The target is a DUF86 domain-containing protein.

Target sequence: MRDYRVYLQDILKCIEKIESYVNNITYKAFSSNNMVQDAVIRNLEIIGEASKRIPEEVKENASHIEWRKIAGIRDVLIHDYAEVDLEIVWDVVQNKLPILKDGIKDLLNN

Starting minibinder sequence: MKRLSKEQREEVEKRRKEDIKRFLKRLPKLIEEIIEALEKVLESGGEGSEEKIREILRRARRRFRLYWRLYIP

All structures and effects on binding here are computed predictions, not measurements.

## Trial 1

The starting binder has no reliably modelled placement, so its contacts are unknown. Do the binder replacements R15I, R22F and Y71F undermine it?

Result: Yes, predicted binding falls. The variant cannot be placed either, so contacts offer no explanation. The start remains the parent sequence, the best design so far.

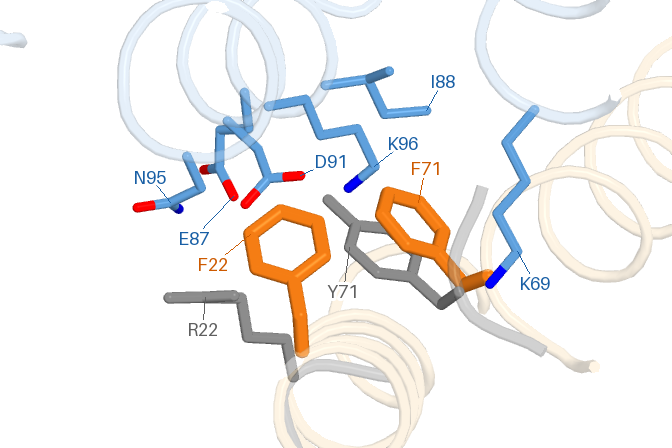
Y71F and R22F are shown with target I88, D91 and K96, with old side chains gray, new ones orange and target residues blue. Only one of the repeated predictions is pictured each time, with dashes for its possible hydrogen bonds; the description keeps to bonds found in a majority of the models.

## Trial 2

Suppose L66A and R69F were present in the binder's second helix, whose contacts are still unknown. Would it become a poorer binder?

Result: No, a better one in the prediction, and this becomes the parent sequence. F69 rests against target R68, K69, G72 and V76, while A66 grazes target V76 and I88. The glycine probably leaves room for a ring, though either replacement could be responsible.

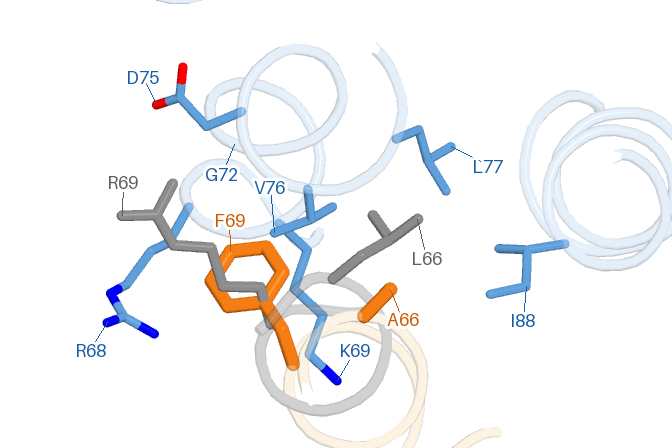
R69F and L66A appear with target K69, G72, V76 and I88.

## Trial 3

In the first helix, R22 and R26 both form salt bridges with target D91. R22 also meets target N95 near the like-charged K96, and R26 hydrogen-bonds to the target's E87 backbone. Good or bad for binding: R22F with R26F?

Result: Good, as modelled, and both carry forward. F22 lies against target D91, F26 has no lasting contact, and binder Y67 gains packing and a hydrogen bond with target D85. Less repulsion near target K96 may help offset the lost bridges.

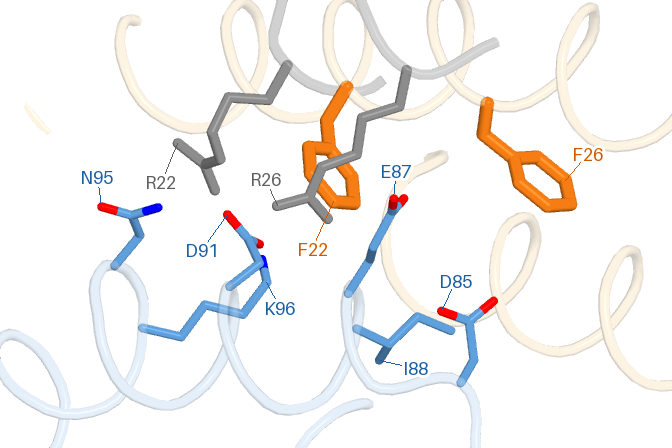
R22F and R26F are drawn with target E87, D91, N95 and K96.

## Trial 4

Binder R63 forms a salt bridge with target D85, while L70 touches target V76 and I88 and makes a backbone hydrogen bond to K69. Please excuse the basic question, but what do R63N and L70Y do to affinity?

Result: They reduce predicted affinity. N63 only brushes target D85. Y70 adds hydrogen bonds to the target backbone at K69, G72 and I73, but binder F22 and Y71 lose packing on target D91 and K96, respectively. The lost bridge or a shift forced by the larger ring may outweigh the gains.

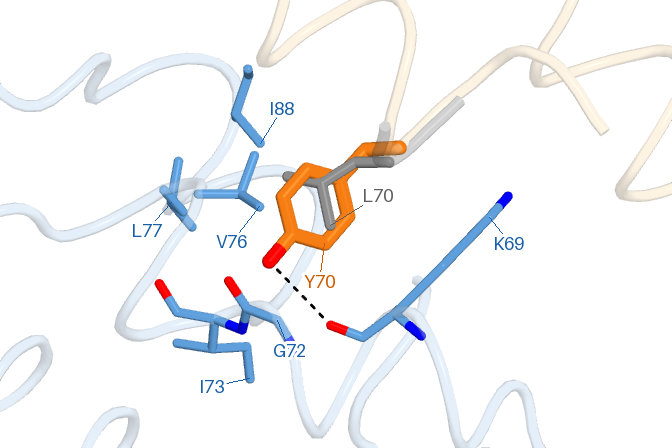
L70Y is shown among target K69, G72, I73 and V76.

## Trial 5

Binder K2 contacts target N61, R15 grazes target E66 and I99, and A66 sits on target V76. Would you keep a K2L, R15H, A66I variant or drop it?

Result: Drop it; predicted binding suffers. H15 meets target I99 and I66 stays on target V76, but L2 loses a backbone hydrogen bond to target N61, one possible cost.

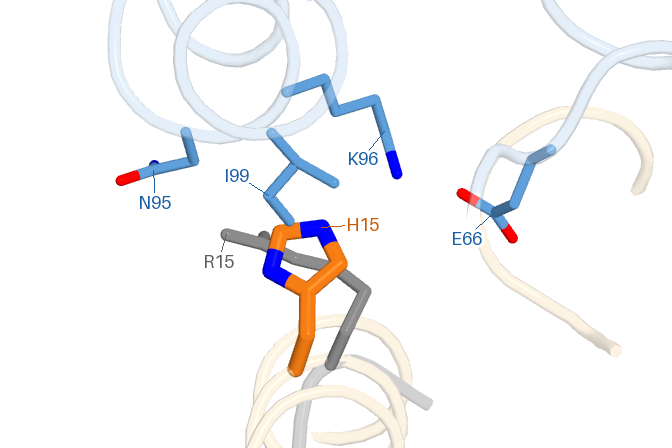
R15H appears with target E66 and I99.

## Trial 6

Binder M1 leans on target E60, and E11 brushes target I99. I would be grateful to learn whether the M1L, E11R variant is expected to keep, gain or lose binding.

Result: Likely to keep it, and the parent sequence stays. L1 lets go, R11 grazes target H64, and binder L4 picks up target S63, apparently an even trade.

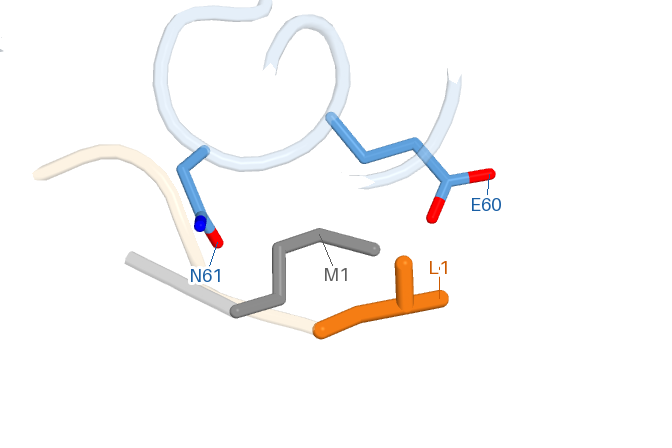
M1L is drawn with target E60 and N61.

## Trial 7

Binder R62 touches target H79, F69 covers the patch around target G72, and the terminal P73 grazes target K69. Do R62W, F69Y and P73F undermine what the parent sequence does well?

Result: Yes, they weaken computed binding. W62 extends to target E83 and V84, and Y69 and F73 both hydrogen-bond to target R68. These added contacts do not explain the decline.

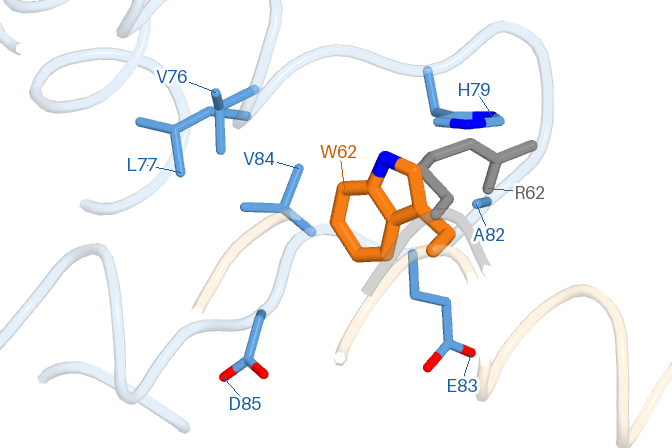
R62W is shown with target H79, E83 and V84.

## Trial 8

Binder R15 lightly touches target E66 and I99, and K29 forms a salt bridge with target E87. Suppose R15N and K29Y were present. Would this become a poorer binder?

Result: Yes, a far poorer one by prediction, with no dependable placement. Removing positive charges beside acidic target residues may be the cause.

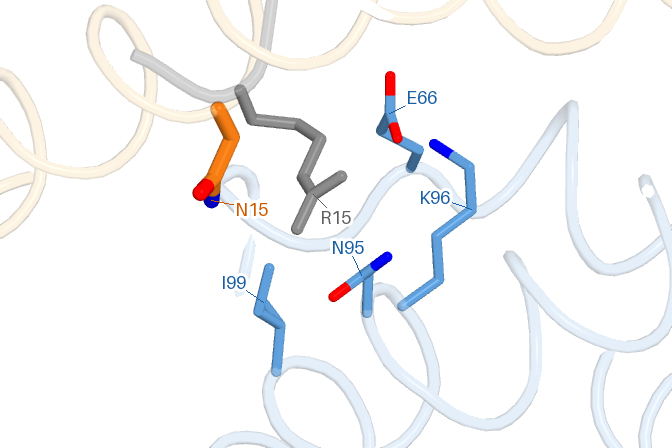
R15N appears with target E66 and I99.

## Trial 9

Binder E11 and R15 skim target I99, while Y71 contacts target I88 and K96 and hydrogen-bonds to D91. Good or bad for binding: E11V, R15D and Y71F?

Result: Very bad, as modelled, and the binder's position becomes uncertain. Phenylalanine lacks the bonding hydroxyl, and D15 may repel target E66.

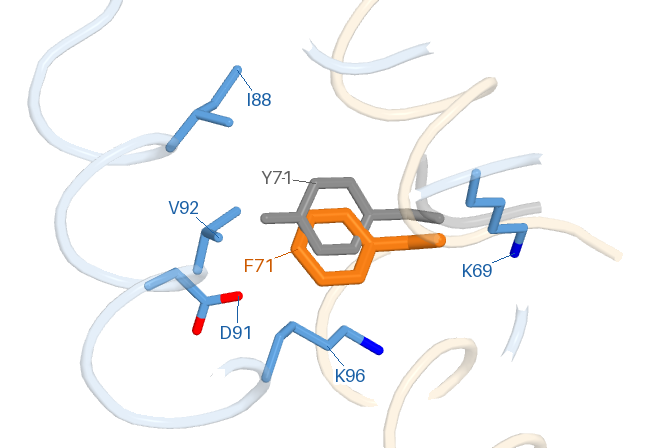
Y71F is drawn with target I88, D91 and K96.

## Trial 10

Binder M1 meets target E60, R15 skims target E66 and I99, and L70 nestles against target V76 and I88. Forgive another basic question: what do M1Y, R15F and L70G do to affinity?

Result: They sharply reduce predicted affinity, leaving no trustworthy pose. Glycine removes a hydrophobic side chain and tends to loosen helices, making L70G a plausible but unisolated cause.

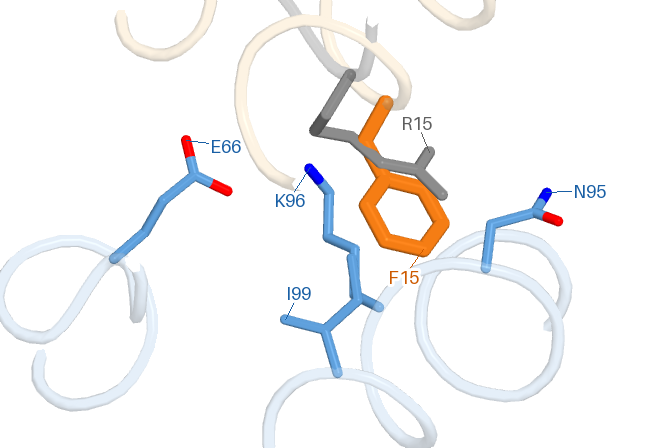
R15F, laid onto the parent sequence's pose, appears with target E66 and I99.

## Trial 11

Binder E11 and R15, a helical turn apart, only just reach target I99. Would you keep an E11W, R15I variant or drop it?

Result: Keep it; predicted binding improves, giving a new parent sequence. W11 spreads over target P98, I99 and D102, and I15 joins it on I99. Binder K2 and Q8 gain polar links to target D106. The pair probably covers a nonpolar patch better than charged side chains do.

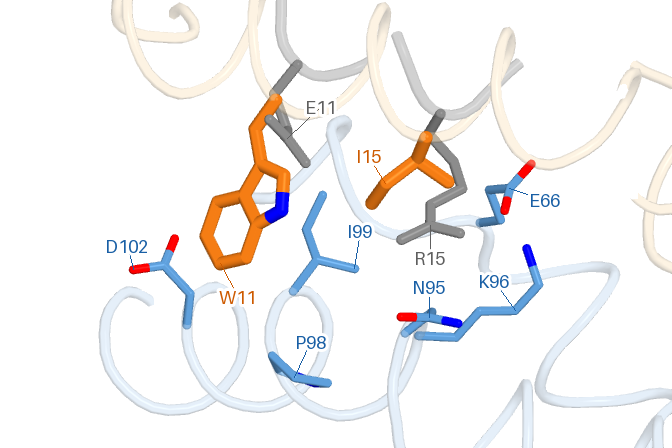
E11W and R15I are shown with target P98, I99 and D102.

## Trial 12

Binder V41 has no regular target contact, whereas Y71 hydrogen-bonds to target D91 and touches K96. Could you kindly say whether the V41A, Y71F variant is expected to keep, gain or lose binding?

Result: Likely to lose a great deal. F71 still touches target D91 but gives up the hydrogen bond and the K96 contact. The hydroxyl seems important, although A41, still off the interface, could weaken the binder's fold.

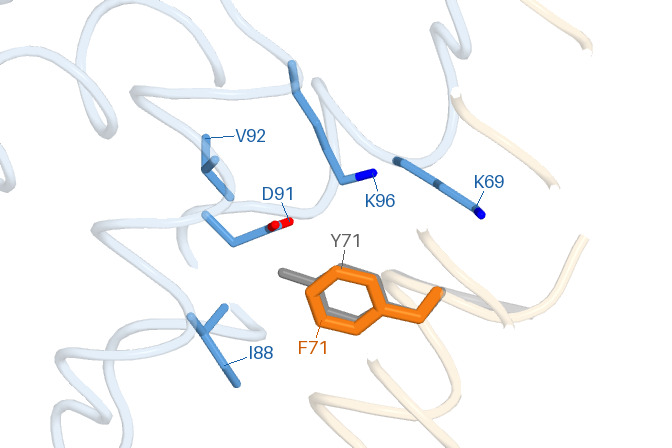
Y71F appears with target D91 and K96.

## Trial 13

Binder R3 and I34 lack stable target contacts, while Y67 hydrogen-bonds to target D85 and rests on I88. Do R3G, I34T and Y67L undermine the parent sequence?

Result: No, they are predicted to build on it, and all carry forward. G3 and T34 stay unengaged. L67 only grazes target I88 and binder L70 leaves it, but binder F22 now reaches it, and F26 settles on target D85 and E87. A smaller residue at 67 may let the first helix approach.

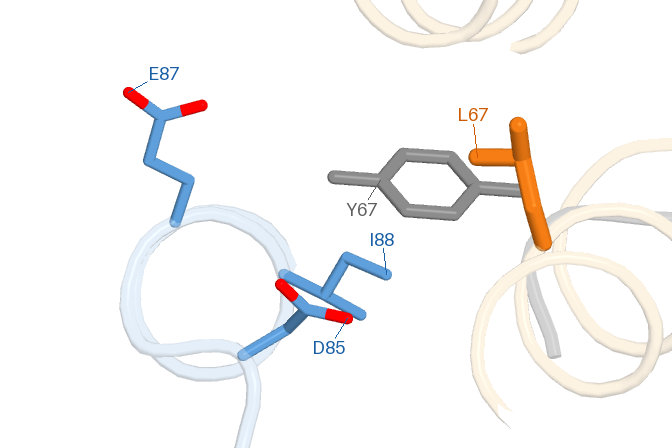
Y67L is drawn with target D85, E87 and I88.

## Trial 14

Binder R59 forms a salt bridge with target E83, and I72 brushes target K69. Suppose R59N and I72Y were present. Would the binder be poorer?

Result: Yes, far poorer in the prediction. N59 loses target E83, Y72 still just brushes target K69, and binder W11 slips off target P98. The broken charge pair is the likeliest reason.

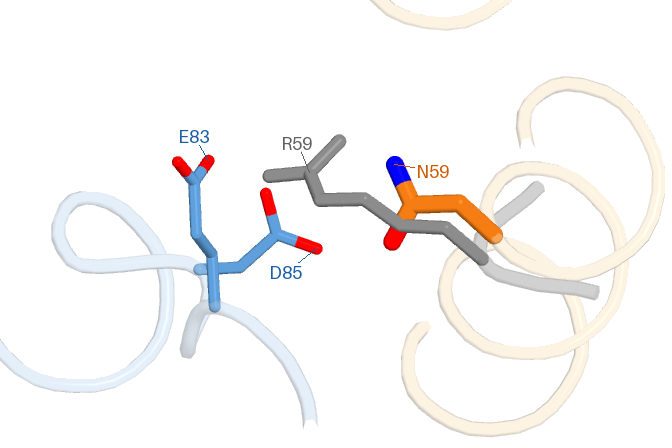
R59N is shown with target E83 and D85.

## Trial 15

Binder V12 sits against target H64, and F22 against target I88 and D91. Good or bad for binding: V12A with F22I?

Result: Very bad, as computed, with no convincing placement. Shrinking both side chains may leave gaps beneath the first helix.

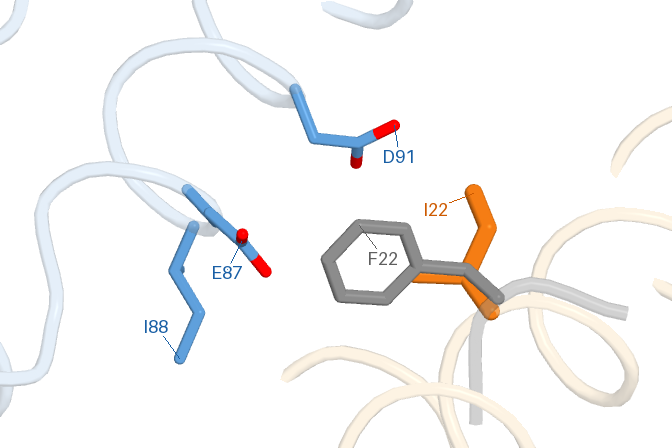
F22I appears with target E87, I88 and D91.

## Trial 16

Binder D19 pairs with target K96, close to the like-charged E66 and D91, and F69 lies over target G72 and V76. Pardon the simple question, but what do D19Y and F69W do to affinity?

Result: They greatly reduce predicted affinity, and the pose becomes unreliable. Tryptophan may be too large here, or the lost salt bridge may matter more than the relieved repulsion.

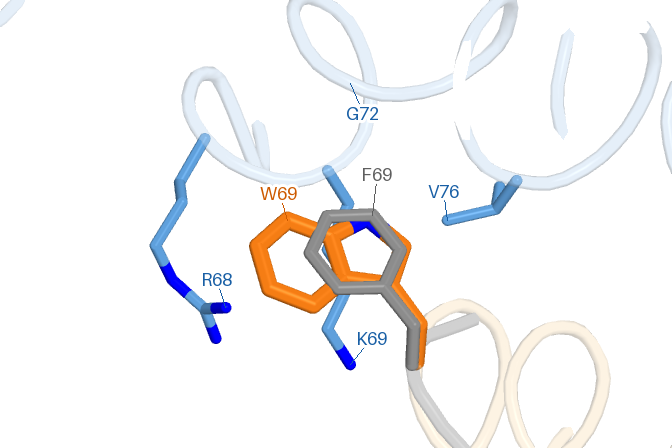
F69W is drawn with target R68, K69, G72 and V76.

## Trial 17

Binder F22 contacts target I88 and D91, while R62 skims target V76. Would you keep an F22Y, R62K variant or drop it?

Result: Drop it; predicted binding suffers badly, and no clear pose remains. Both replacements are conservative, but an added hydroxyl might crowd the interface, and lysine has less reach than arginine.

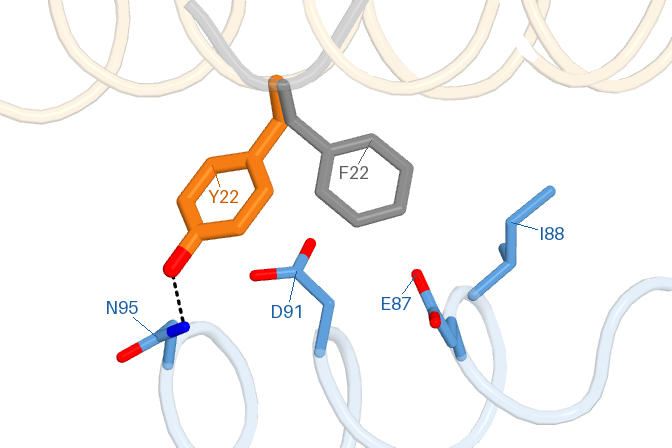
F22Y is shown with target I88 and D91.

## Trial 18

Binder K14, E50 and R65 are helical residues without persistent target contacts. I would be glad to learn whether the K14R, E50K, R65A variant is expected to keep, gain or lose binding.

Result: Likely to gain binding, and all are kept. The new residues do not engage the target either, so contacts leave the gain unexplained.

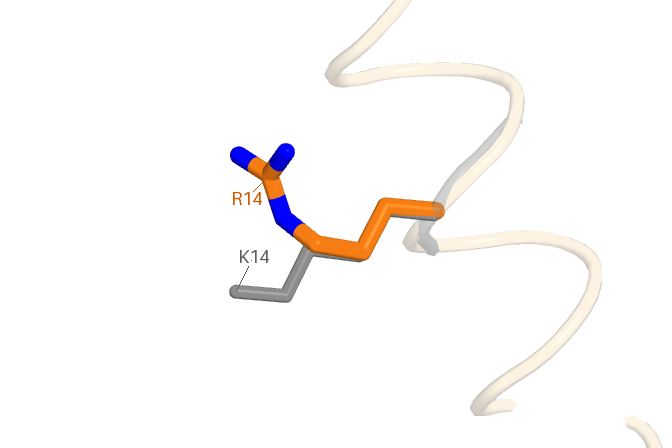
K14R is shown with no target residue close enough to draw.

## What does this target want from a binder?

The best design comes from trial 18 and is predicted to bind far better than the start. It combines the replacements of trials 2, 3, 11, 13 and 18.

Final sequence: MKGLSKEQREWVERIRKEDIKFFLKFLPKLIEETIEALEKVLESGGEGSKEKIREILRRARRRFAALWFLYIP

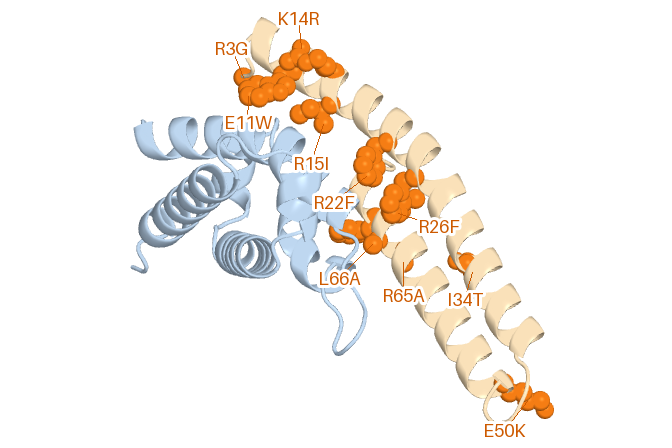
The final complex shows the target in pale blue, the binder in pale orange, and side chains that differ from the start as orange spheres.

The predictions favor nonpolar packing from both binder helices. In the first, W11 and I15 cover target I99, V12 meets target H64, and F22 and F26 gather around target I88. In the second, F69 lies over target G72, with the small A66 and aliphatic L70 on target V76.

They also favor keeping polar partners: binder R59 and R63 for target E83 and D85, binder K29 near target E87, binder D19 for target K96, and the binder's Y71 hydroxyl for target D91.

They disfavor variants that remove those partners, enlarge F69, exchange F22 for isoleucine or tyrosine, or put glycine or tyrosine at binder position 70. Because every trial combines replacements, each single-position preference remains an inference.